# Side-chain swaps in a nanobody directed at a STAS protein

The target was the sulfate transporter/antisigma-factor antagonist STAS from Chrysiogenaceae, possibly a single domain of it, and the binder was a 119-residue nanobody.

Target sequence: MSSPNQHSVETIDDVVVVTIGEDLNNPRSNMAFNDFLKEVYREHNPRKLLLSFEKVVFIDSSGIKEIILAHRHQQNVKGQLACAQLSTALLDLFKMVRLDKVFKIFPSRGEALEALREMP

Starting nanobody sequence: QVQLVESGGGLVQAGGSLRLSCAASGSDSSLALMGWYRQAPGKQRELVAAILLDLLKFYADSVKGRFTISRDNAKNTVYLQMNSLKPGDTAVYYCNLFDVRWGGEKKYWGQGTQVTVSS

Modelled complex:
């Protein structure tokens, strides 16, 4: 039996795209995502990072913390981070906690890729 | 159920300082957005400062450089240090908590504390 909800990484031009493969709603899932991102940083050293939420329905505050830490990592390496494909409910949550003022958020992967491609 | 208890308001001369405290009970506030709003007579309630997960701080433009928000997770308490106070800072200051763990459906408000800045 295969292990569902695995995160994935791919490179499209100069953008590293991480698809979050499961909800970020408990200690195990949040730790697994953190561990996955550490490998992405080590192996890809992304200057442009896109987080896709297409498979994410629910995120708790600990999961939000992991997204904030990813943003800080990209700031520390003078890179870029964007988020894409948030559900309406998840986007509303981000707005309620003011993360729409912090993150570059796009409705689609394509729009996010276009925006990131135009950055240095 | 979350309860918010504010303290530290009062009367102060312009240029002076006050420190507001807001203690939260009944929730793990370390996993929440907490902050301060203010409302002057005849005006809309406005955001002053907020802190998310003790990681991100947000300030209204009118208070940047003068006010500092901080959080003591062990005490579930958020503080607002208000320096270089101006008469325009006179308002009732409300503590607010938004519990992120519950999908954003739970917002809590304190009863408010008066801050009066005399010239």
């Amino acid at each position: 039996m295969s292990s569902p909800n695995q995160h994935s990484v791919e490179t499209i031009d100069d953008v590293v795209v991480v698809t979050i493969g499961e909800d970020l709603n408990n200690p195990r899932s949040n730790m697994a995502f953190n561990d996955f991102l550490k490998e992405v940083y080590r192996e890809h050293n992304p200057r442009k990072l896109l987080l896709s939420f297409e498979k994410v329905v629910f995120i708790d505050s600990s999961g939000i913390k992991e997204i904030i830490l990813a943003h800080r990592h990209q700031q520390n390496v003078k890179g870029q981070l964007a988020c894409a494909q948030l559900s309406t409910a998840l986007l509303d949550l981000f707005k309620m906690v003011r993360l729409d003022k912090v993150f570059k958020i796009f409705p689609s992967r394509g729009e996010a890729l276009e925006a990131l491609r135009e950055m240095p | 159920q979350v309860q918010l208890v504010e303290s530290g308001g009062g009367l102060v001369q312009a240029g002076g300082s006050l420190r507001l405290s807001c203690a939260a009970s009944g929730s793990d506030s370390s996993l929440a957005l907490m902050g301060w709003y203010r409302q002057a007579p005849g005006k809309q309630r406005e955001l002053v400062a907020a802190i998310l997960l003790d990681l991100l701080k947000f300030y209204a433009d009118s208070v940047k450089g003068r006010f500092t928000i901080s959080r003591d997770n062990a005490k579930n308490t958020v503080y607002l240090q208000m320096n270089s106070l101006k008469p325009g800072d006179t308002a009732v200051y409300y503590c607010n908590l938004f519990d992120v763990r519950w999908g954003g459906e739970k917002k809590y408000w304190g009863q408010g504390t008066q801050v009066t800045v005399s010239s």

Residues were numbered sequentially along each chain, without an antibody numbering scheme. The site was largely helical, with target Ile64, Ile68, Met96, Val97, Leu99 and Val102 offering nonpolar surface alongside Ser61, Lys65, Arg72 and Arg98. The starting binder met it through Leu31 and Leu33 in CDR1, Leu52, Leu53, Leu55, Leu56 and Phe58 in CDR2, and Phe98 in CDR3.

Each variant was made from, and compared with, the best design so far, termed the parent. All structures and effects were computed, and none was confirmed by experiment.

## 1. Positions 53 and 55

Valine in place of Leu53 and tryptophan in place of Leu55 loosened the binder's predicted hold. In the parent, Leu53 lay against target Ile64 and Lys65, while Leu55 met target Lys65, Ile68 and Arg72. The variant could not be placed reliably, so a poor fit of either new side chain remained conjecture.

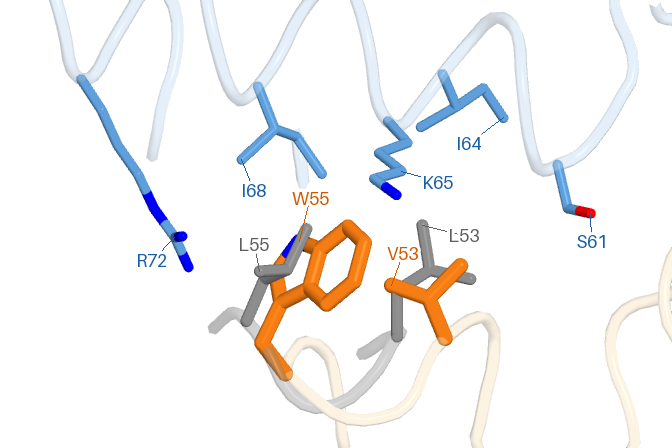
Tryptophan in place of Leu55 and valine in place of Leu53 (old side chains gray, new orange), with target Ile64, Lys65, Ile68 and Arg72 (blue). Each close-up shows one of several predicted models, with close polar atoms joined by dashes; the text follows the consensus of the predictions, so the two can differ.

## 2. Positions 31 and 105

On this prediction, isoleucine in place of Leu31 and glutamine in place of Glu105 would leave binding about the same. Position 31 lost its packing and backbone hydrogen bond with target Ser61, which suggested that these were dispensable. Neither residue at 105, in CDR3, engaged the target steadily. The parent was kept.

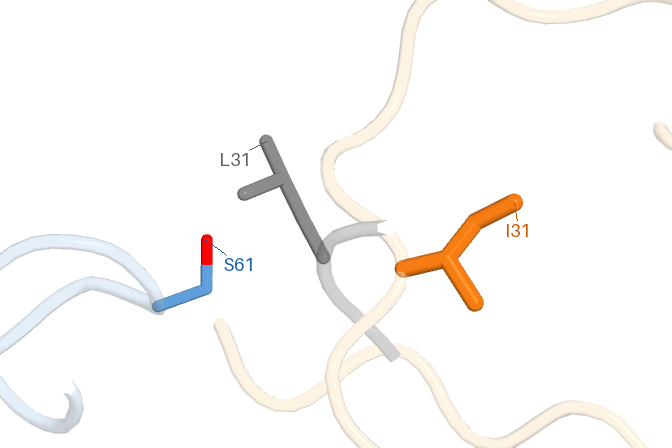
Isoleucine in place of Leu31, with target Ser61.

## 3. Positions 31 and 101

The form with tyrosine in place of Leu31 and phenylalanine in place of Arg101 was predicted to grip less tightly. Both original residues had lain by target Ser61, the CDR3 arginine only grazing it. Two rings may have suited this small polar residue poorly, but no dependable pose emerged.

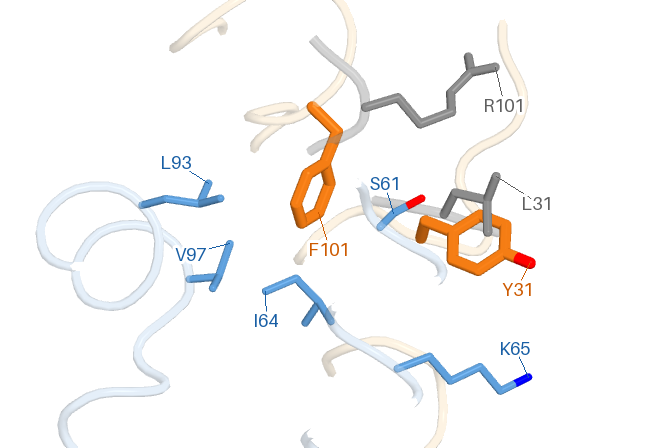
Tyrosine in place of Leu31 and phenylalanine in place of Arg101, with target Ser61, Ile64 and Val97.

## 4. Positions 31 and 53

With serine in place of Leu31 and isoleucine in place of Leu53, the modelled hold was looser. Isoleucine branches closer to the backbone than leucine and may have fitted target Ile64 and Lys65 less well, although the pose was uncertain and the serine could also have contributed.

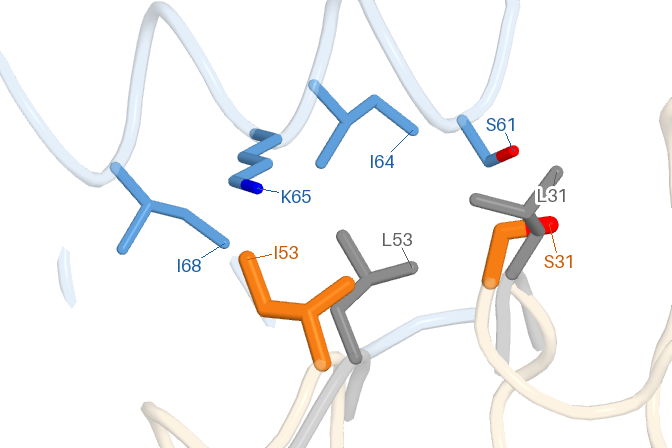
Isoleucine in place of Leu53 and serine in place of Leu31, overlaid on the parent's pose with target Ser61, Ile64 and Lys65.

## 5. Positions 53 and 101

Arginine in place of Leu53 and tyrosine in place of Arg101 were expected to weaken binding. The first swap put a positive charge where leucine had rested on target Ile64 and Lys65. Repulsion from the lysine was plausible, but there was no trustworthy structure to support it.

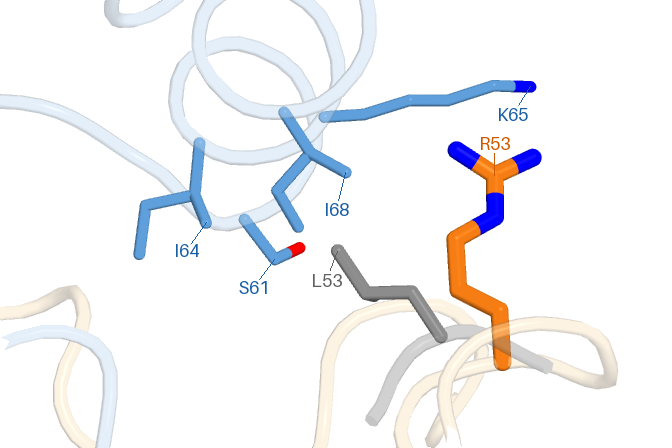
Arginine in place of Leu53, overlaid on the parent's pose with target Ile64 and Lys65.

## 6. Positions 58, 102 and 105

The variant with asparagine in place of Phe58, glycine in place of Trp102 and glutamine in place of Glu105 was computed to grip less tightly. Of the replaced residues, only Phe58 had made steady contact, with target Arg98 and Val102. Loss of its ring was a possible cause, though the new arrangement was unresolved.

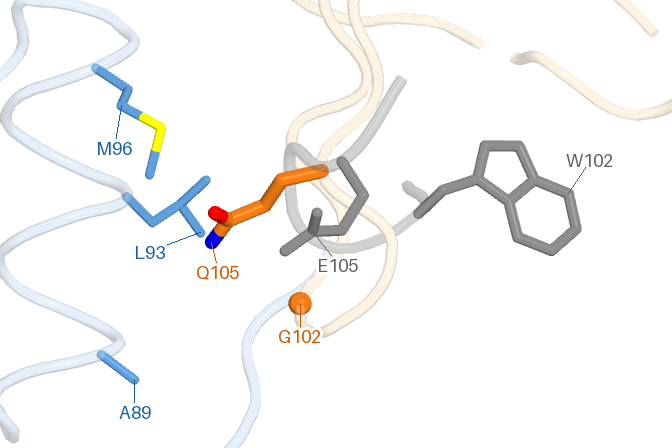
Glutamine in place of Glu105 and glycine in place of Trp102, with target Ala89, Leu93 and Met96.

## 7. Positions 31, 58 and 103

Lysine in place of Leu31, leucine in place of Phe58 and arginine in place of Gly103 loosened the predicted hold. The swaps removed the ring that had covered target Arg98 and Val102 and added two positive charges, one at a CDR3 position previously without steady contact. No reliable pose showed which mattered.

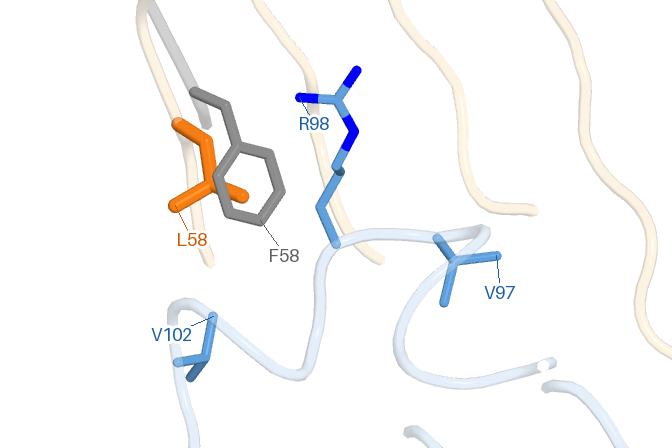
Leucine in place of binder Phe58, with target Val97, Arg98 and Val102.

## 8. Positions 52, 98 and 100

On this prediction, glycine in place of Leu52, glutamate in place of Phe98 and proline in place of Val100 would make binding far weaker. Leu52 had contacted target Ile68, Val97 and Leu99, and Phe98 target Met96 and Val97. Removing one side chain and charging the other probably deprived this nonpolar surface of partners, while proline may have constrained CDR3. The binder's placement was uncertain.

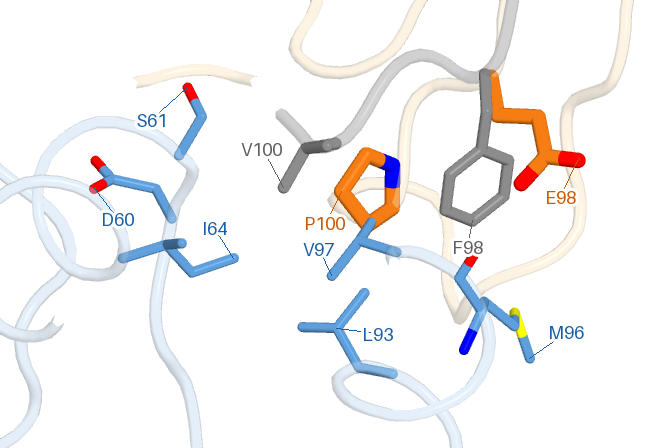
Proline in place of Val100 and glutamate in place of Phe98, overlaid on the parent's pose with target Ser61, Ile64, Met96 and Val97.

## 9. Positions 33, 102 and 105

The form with glutamine in place of Leu33, glycine in place of Trp102 and glutamine in place of Glu105 was predicted to grip far more tightly, and became the parent. Gln33 preserved the contact with target Val97, the uncharged Gln105 newly reached target Leu93, and binder position 102 still had no steady partner.

These modest differences did not explain so large a gain. Both CDR3 swaps had also appeared in variant 6, where losing Phe58 may have masked a benefit, so no single swap could be credited.

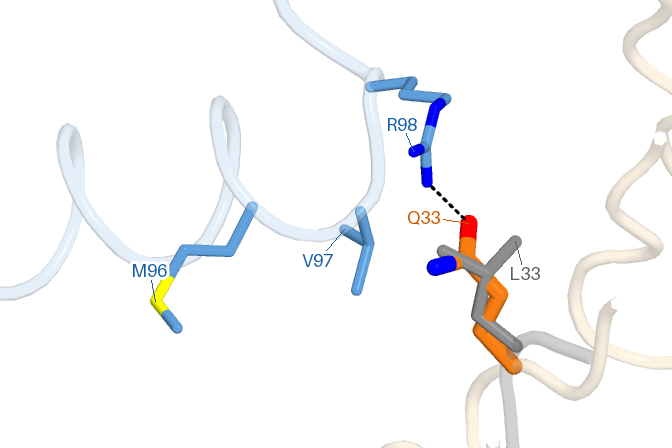
Glutamine in place of Leu33, with target Met96, Val97 and Arg98.

## 10. Positions 55, 58 and 98

With glutamine in place of Leu55, alanine in place of Phe58 and leucine in place of Phe98, the modelled hold was far looser. The original residues had spanned much of the site, including target Ile68, Val102 and Met96. Too much nonpolar packing was probably lost at once, although the new contacts could not be assigned.

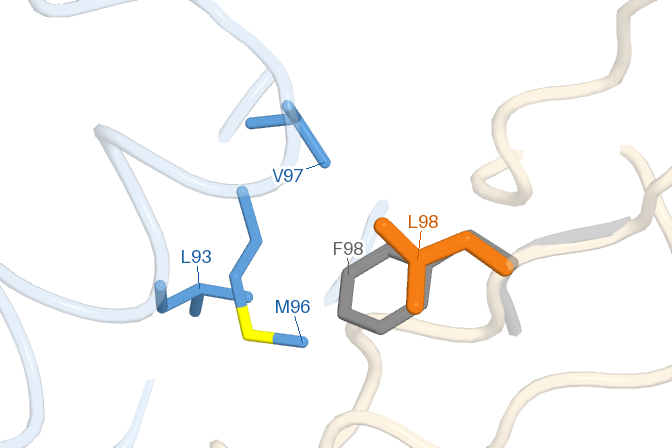
Leucine in place of Phe98, overlaid on the parent's pose with target Leu93, Met96 and Val97.

## 11. Positions 32 and 98

Leucine in place of both Ala32 and Phe98 was expected to strengthen binding, and both swaps were carried forward. In CDR1, alanine had merely brushed target Ser61, whereas the longer leucine reached target Ser61, Ile64 and Val97. Leu98 kept target Met96 but gave up Leu93 and Val97. The contacts pointed to position 32 as the source of the gain, though no variant isolated it.

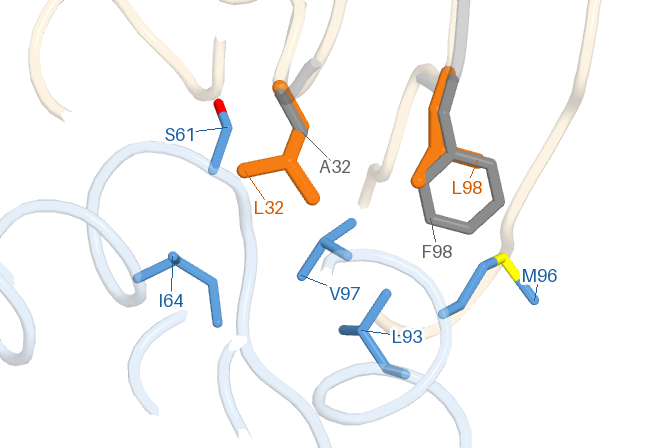
Leucine in place of Phe98 and of Ala32, with target Ser61, Ile64, Met96 and Val97.

## 12. Positions 31 and 105

The variant with isoleucine in place of Leu31 and valine in place of Gln105 was computed to grip more tightly, and became the parent. Leu31 by now lacked steady contact, and Ile31 only grazed target Ser61. Position 105 moved from target Leu93 to Met96, a suitable nonpolar partner for valine, while binder Leu53 gained contact with target Ser61.

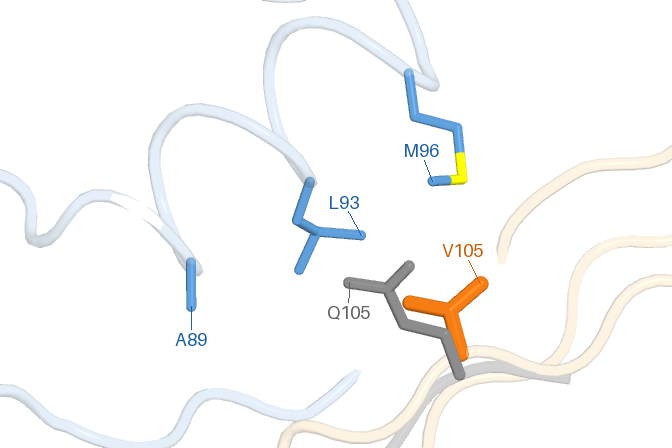
Valine in place of Gln105, with target Ala89, Leu93 and Met96.

## 13. Positions 58, 101 and 105

Asparagine in place of Phe58, leucine in place of Arg101 and glutamine in place of Val105 loosened the predicted hold. The small, polar Asn58 lost target Val102 and scarcely reached Arg98. Gln105 returned from target Met96 to Leu93, and Leu101 only skimmed target Ile59. The binder's framework Leu47 also left target Arg98, and its Leu53 left target Ile64.

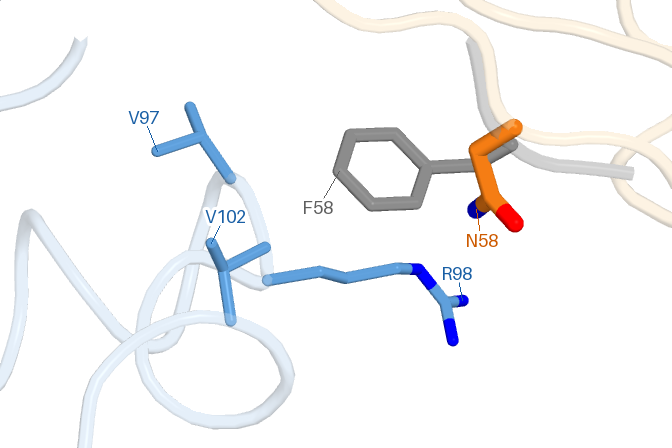
Asparagine in place of binder Phe58, with target Val97, Arg98 and Val102.

## 14. Positions 30, 52 and 58

On this prediction, glycine in place of Ser30, valine in place of Leu52 and leucine in place of Phe58 would make binding far weaker. Position 30 stayed marginal, but Val52 lost target Leu99 and hardly reached Ile68 and Val97. Binder Leu58 and Leu56 both lost target Val102, suggesting that the smaller CDR2 side chains left the nonpolar surface underfilled.

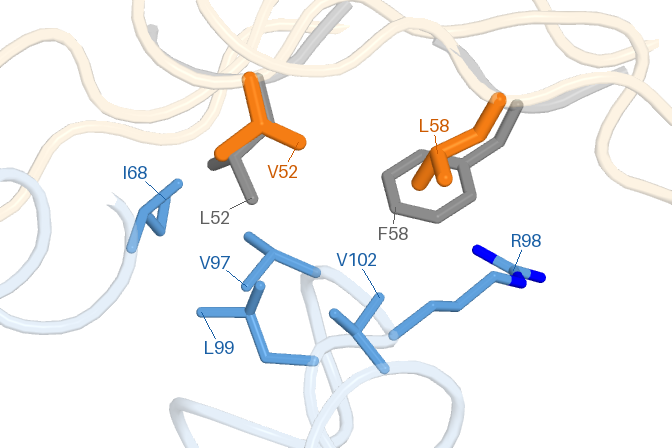
Valine in place of Leu52 and leucine in place of Phe58, with target Ile68, Val97, Leu99 and Val102.

## 15. Positions 56 and 107

The form with isoleucine in place of Leu56 and glutamine in place of Lys107 was predicted to grip about as tightly, and was not adopted. Ile56, matching leucine in size and character, retained target Ile68 and Val102. Position 107 in CDR3 lost target Met96, and binder Leu53 lost target Ser61, apparently at little cost.

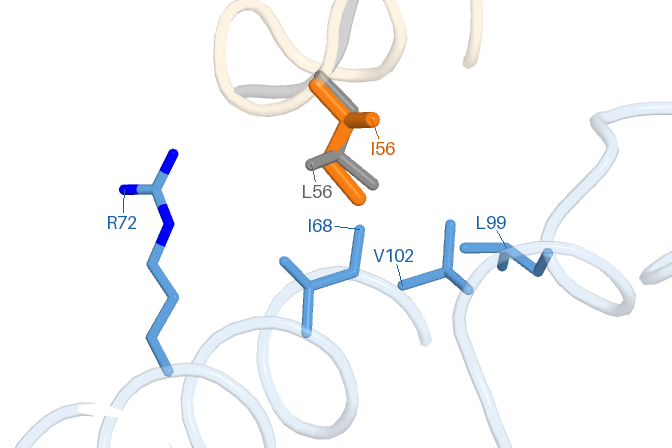
Isoleucine in place of Leu56, with target Ile68 and Val102.

## 16. Positions 53 and 56

With isoleucine in place of Leu53 and asparagine in place of Leu56, the modelled hold was far looser. Ile53 kept target Lys65 but lost Ser61 and Ile64, while Asn56 left target Ile68 and only brushed Val102. Binder Leu32, Gln33 and Leu52 also shed contacts. New hydrogen bonds from binder Asp99 and Val100 to target Ser61 apparently could not offset the lost packing.

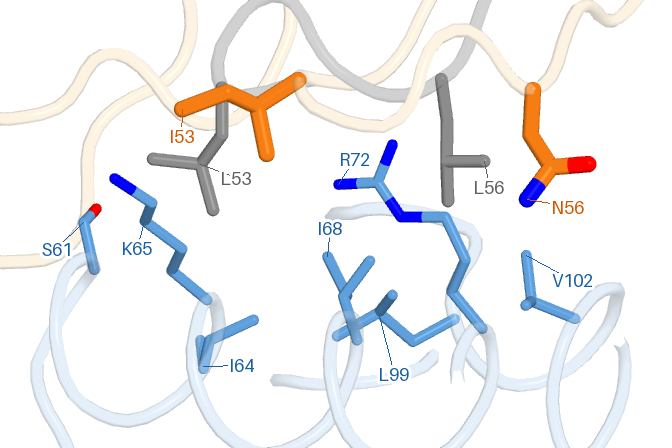
Isoleucine in place of Leu53 and asparagine in place of Leu56, with target Ile64, Lys65, Ile68 and Val102.

## 17. Positions 55, 58 and 102

Phenylalanine in place of Leu55, tyrosine in place of Phe58 and alanine in place of Gly102 were expected to weaken binding greatly. Phe55 still met target Ile68 and Arg72, but lost Lys65 and the backbone hydrogen bond to Arg72. Tyr58 lost target Val102, binder Leu53 lost target Ser61 and Ile64, and Ala102 remained peripheral. The added bulk may have displaced CDR2.

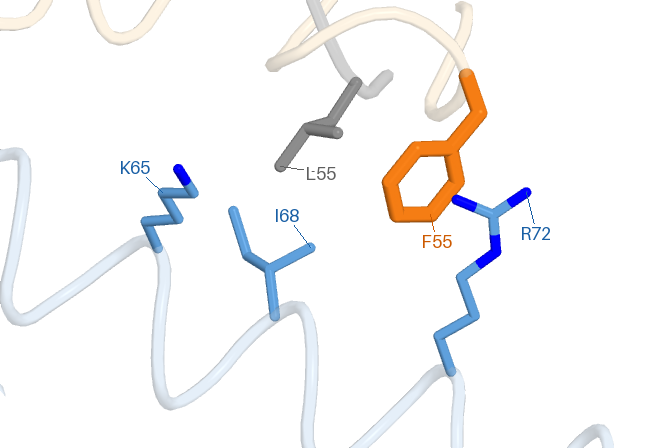
Phenylalanine in place of Leu55, with target Lys65, Ile68 and Arg72.

## 18. Positions 52 and 58

The variant with glutamate in place of Leu52 and tryptophan in place of Phe58 was computed to grip far less tightly. Glu52 lost target Ile68 and Leu99 and only grazed Val97, consistent with the cost of burying a charge. Trp58, despite its larger ring, retained only target Arg98, and binder Leu55 lost its packing against target Arg72.

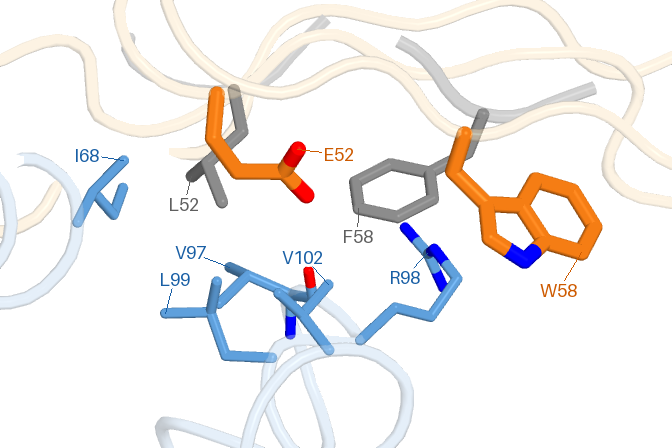
Tryptophan in place of Phe58 and glutamate in place of Leu52, with target Ile68, Arg98, Leu99 and Val102.

## The resulting design and the preferences of the site

Variant 12 was the best design overall, with a confidently modelled interface and far stronger predicted binding than the start. It carried the new residues Ile31, Leu32, Gln33, Leu98, Gly102 and Val105.

Final nanobody sequence: QVQLVESGGGLVQAGGSLRLSCAASGSDSSILQMGWYRQAPGKQRELVAAILLDLLKFYADSVKGRFTISRDNAKNTVYLQMNSLKPGDTAVYYCNLLDVRGGGVKKYWGQGTQVTVSS

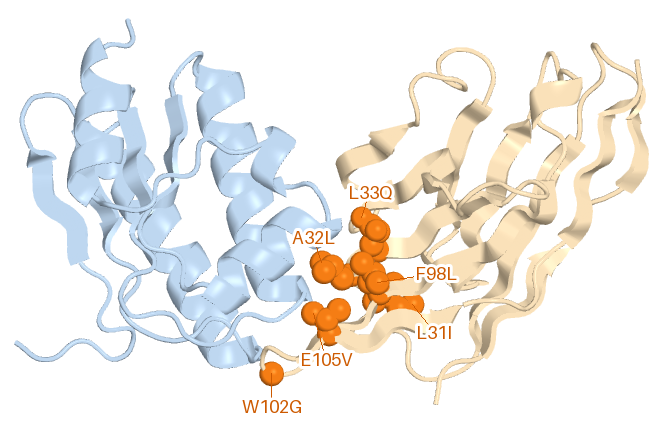
The whole final complex, with the target pale blue, the binder pale orange and side chains differing from the start as orange spheres.

The predictions favored a nonpolar CDR2 as the core of the interface. Leu52 covered target Ile68, Val97 and Leu99; Leu53, target Ser61, Ile64 and Lys65; and Leu55, target Lys65, Ile68 and Arg72, with a backbone hydrogen bond to the last. Leucine or isoleucine at 56 bridged target Ile68 and Val102. At binder position 58, only phenylalanine was seen to reach both target Arg98 and Val102.

Around this core, the predictions favored combinations with leucine at 32 against target Ile64 and Val97, glutamine at 33 beside that valine, and medium or small aliphatic residues at binder positions 98 and 105 against target Met96. They disfavored variants that shortened or charged position 52, put arginine or a β-branched residue at 53, made 55 aromatic or polar, made 56 polar, or replaced binder Phe58. Because every variant combined swaps, these preferences for individual positions remained inferences.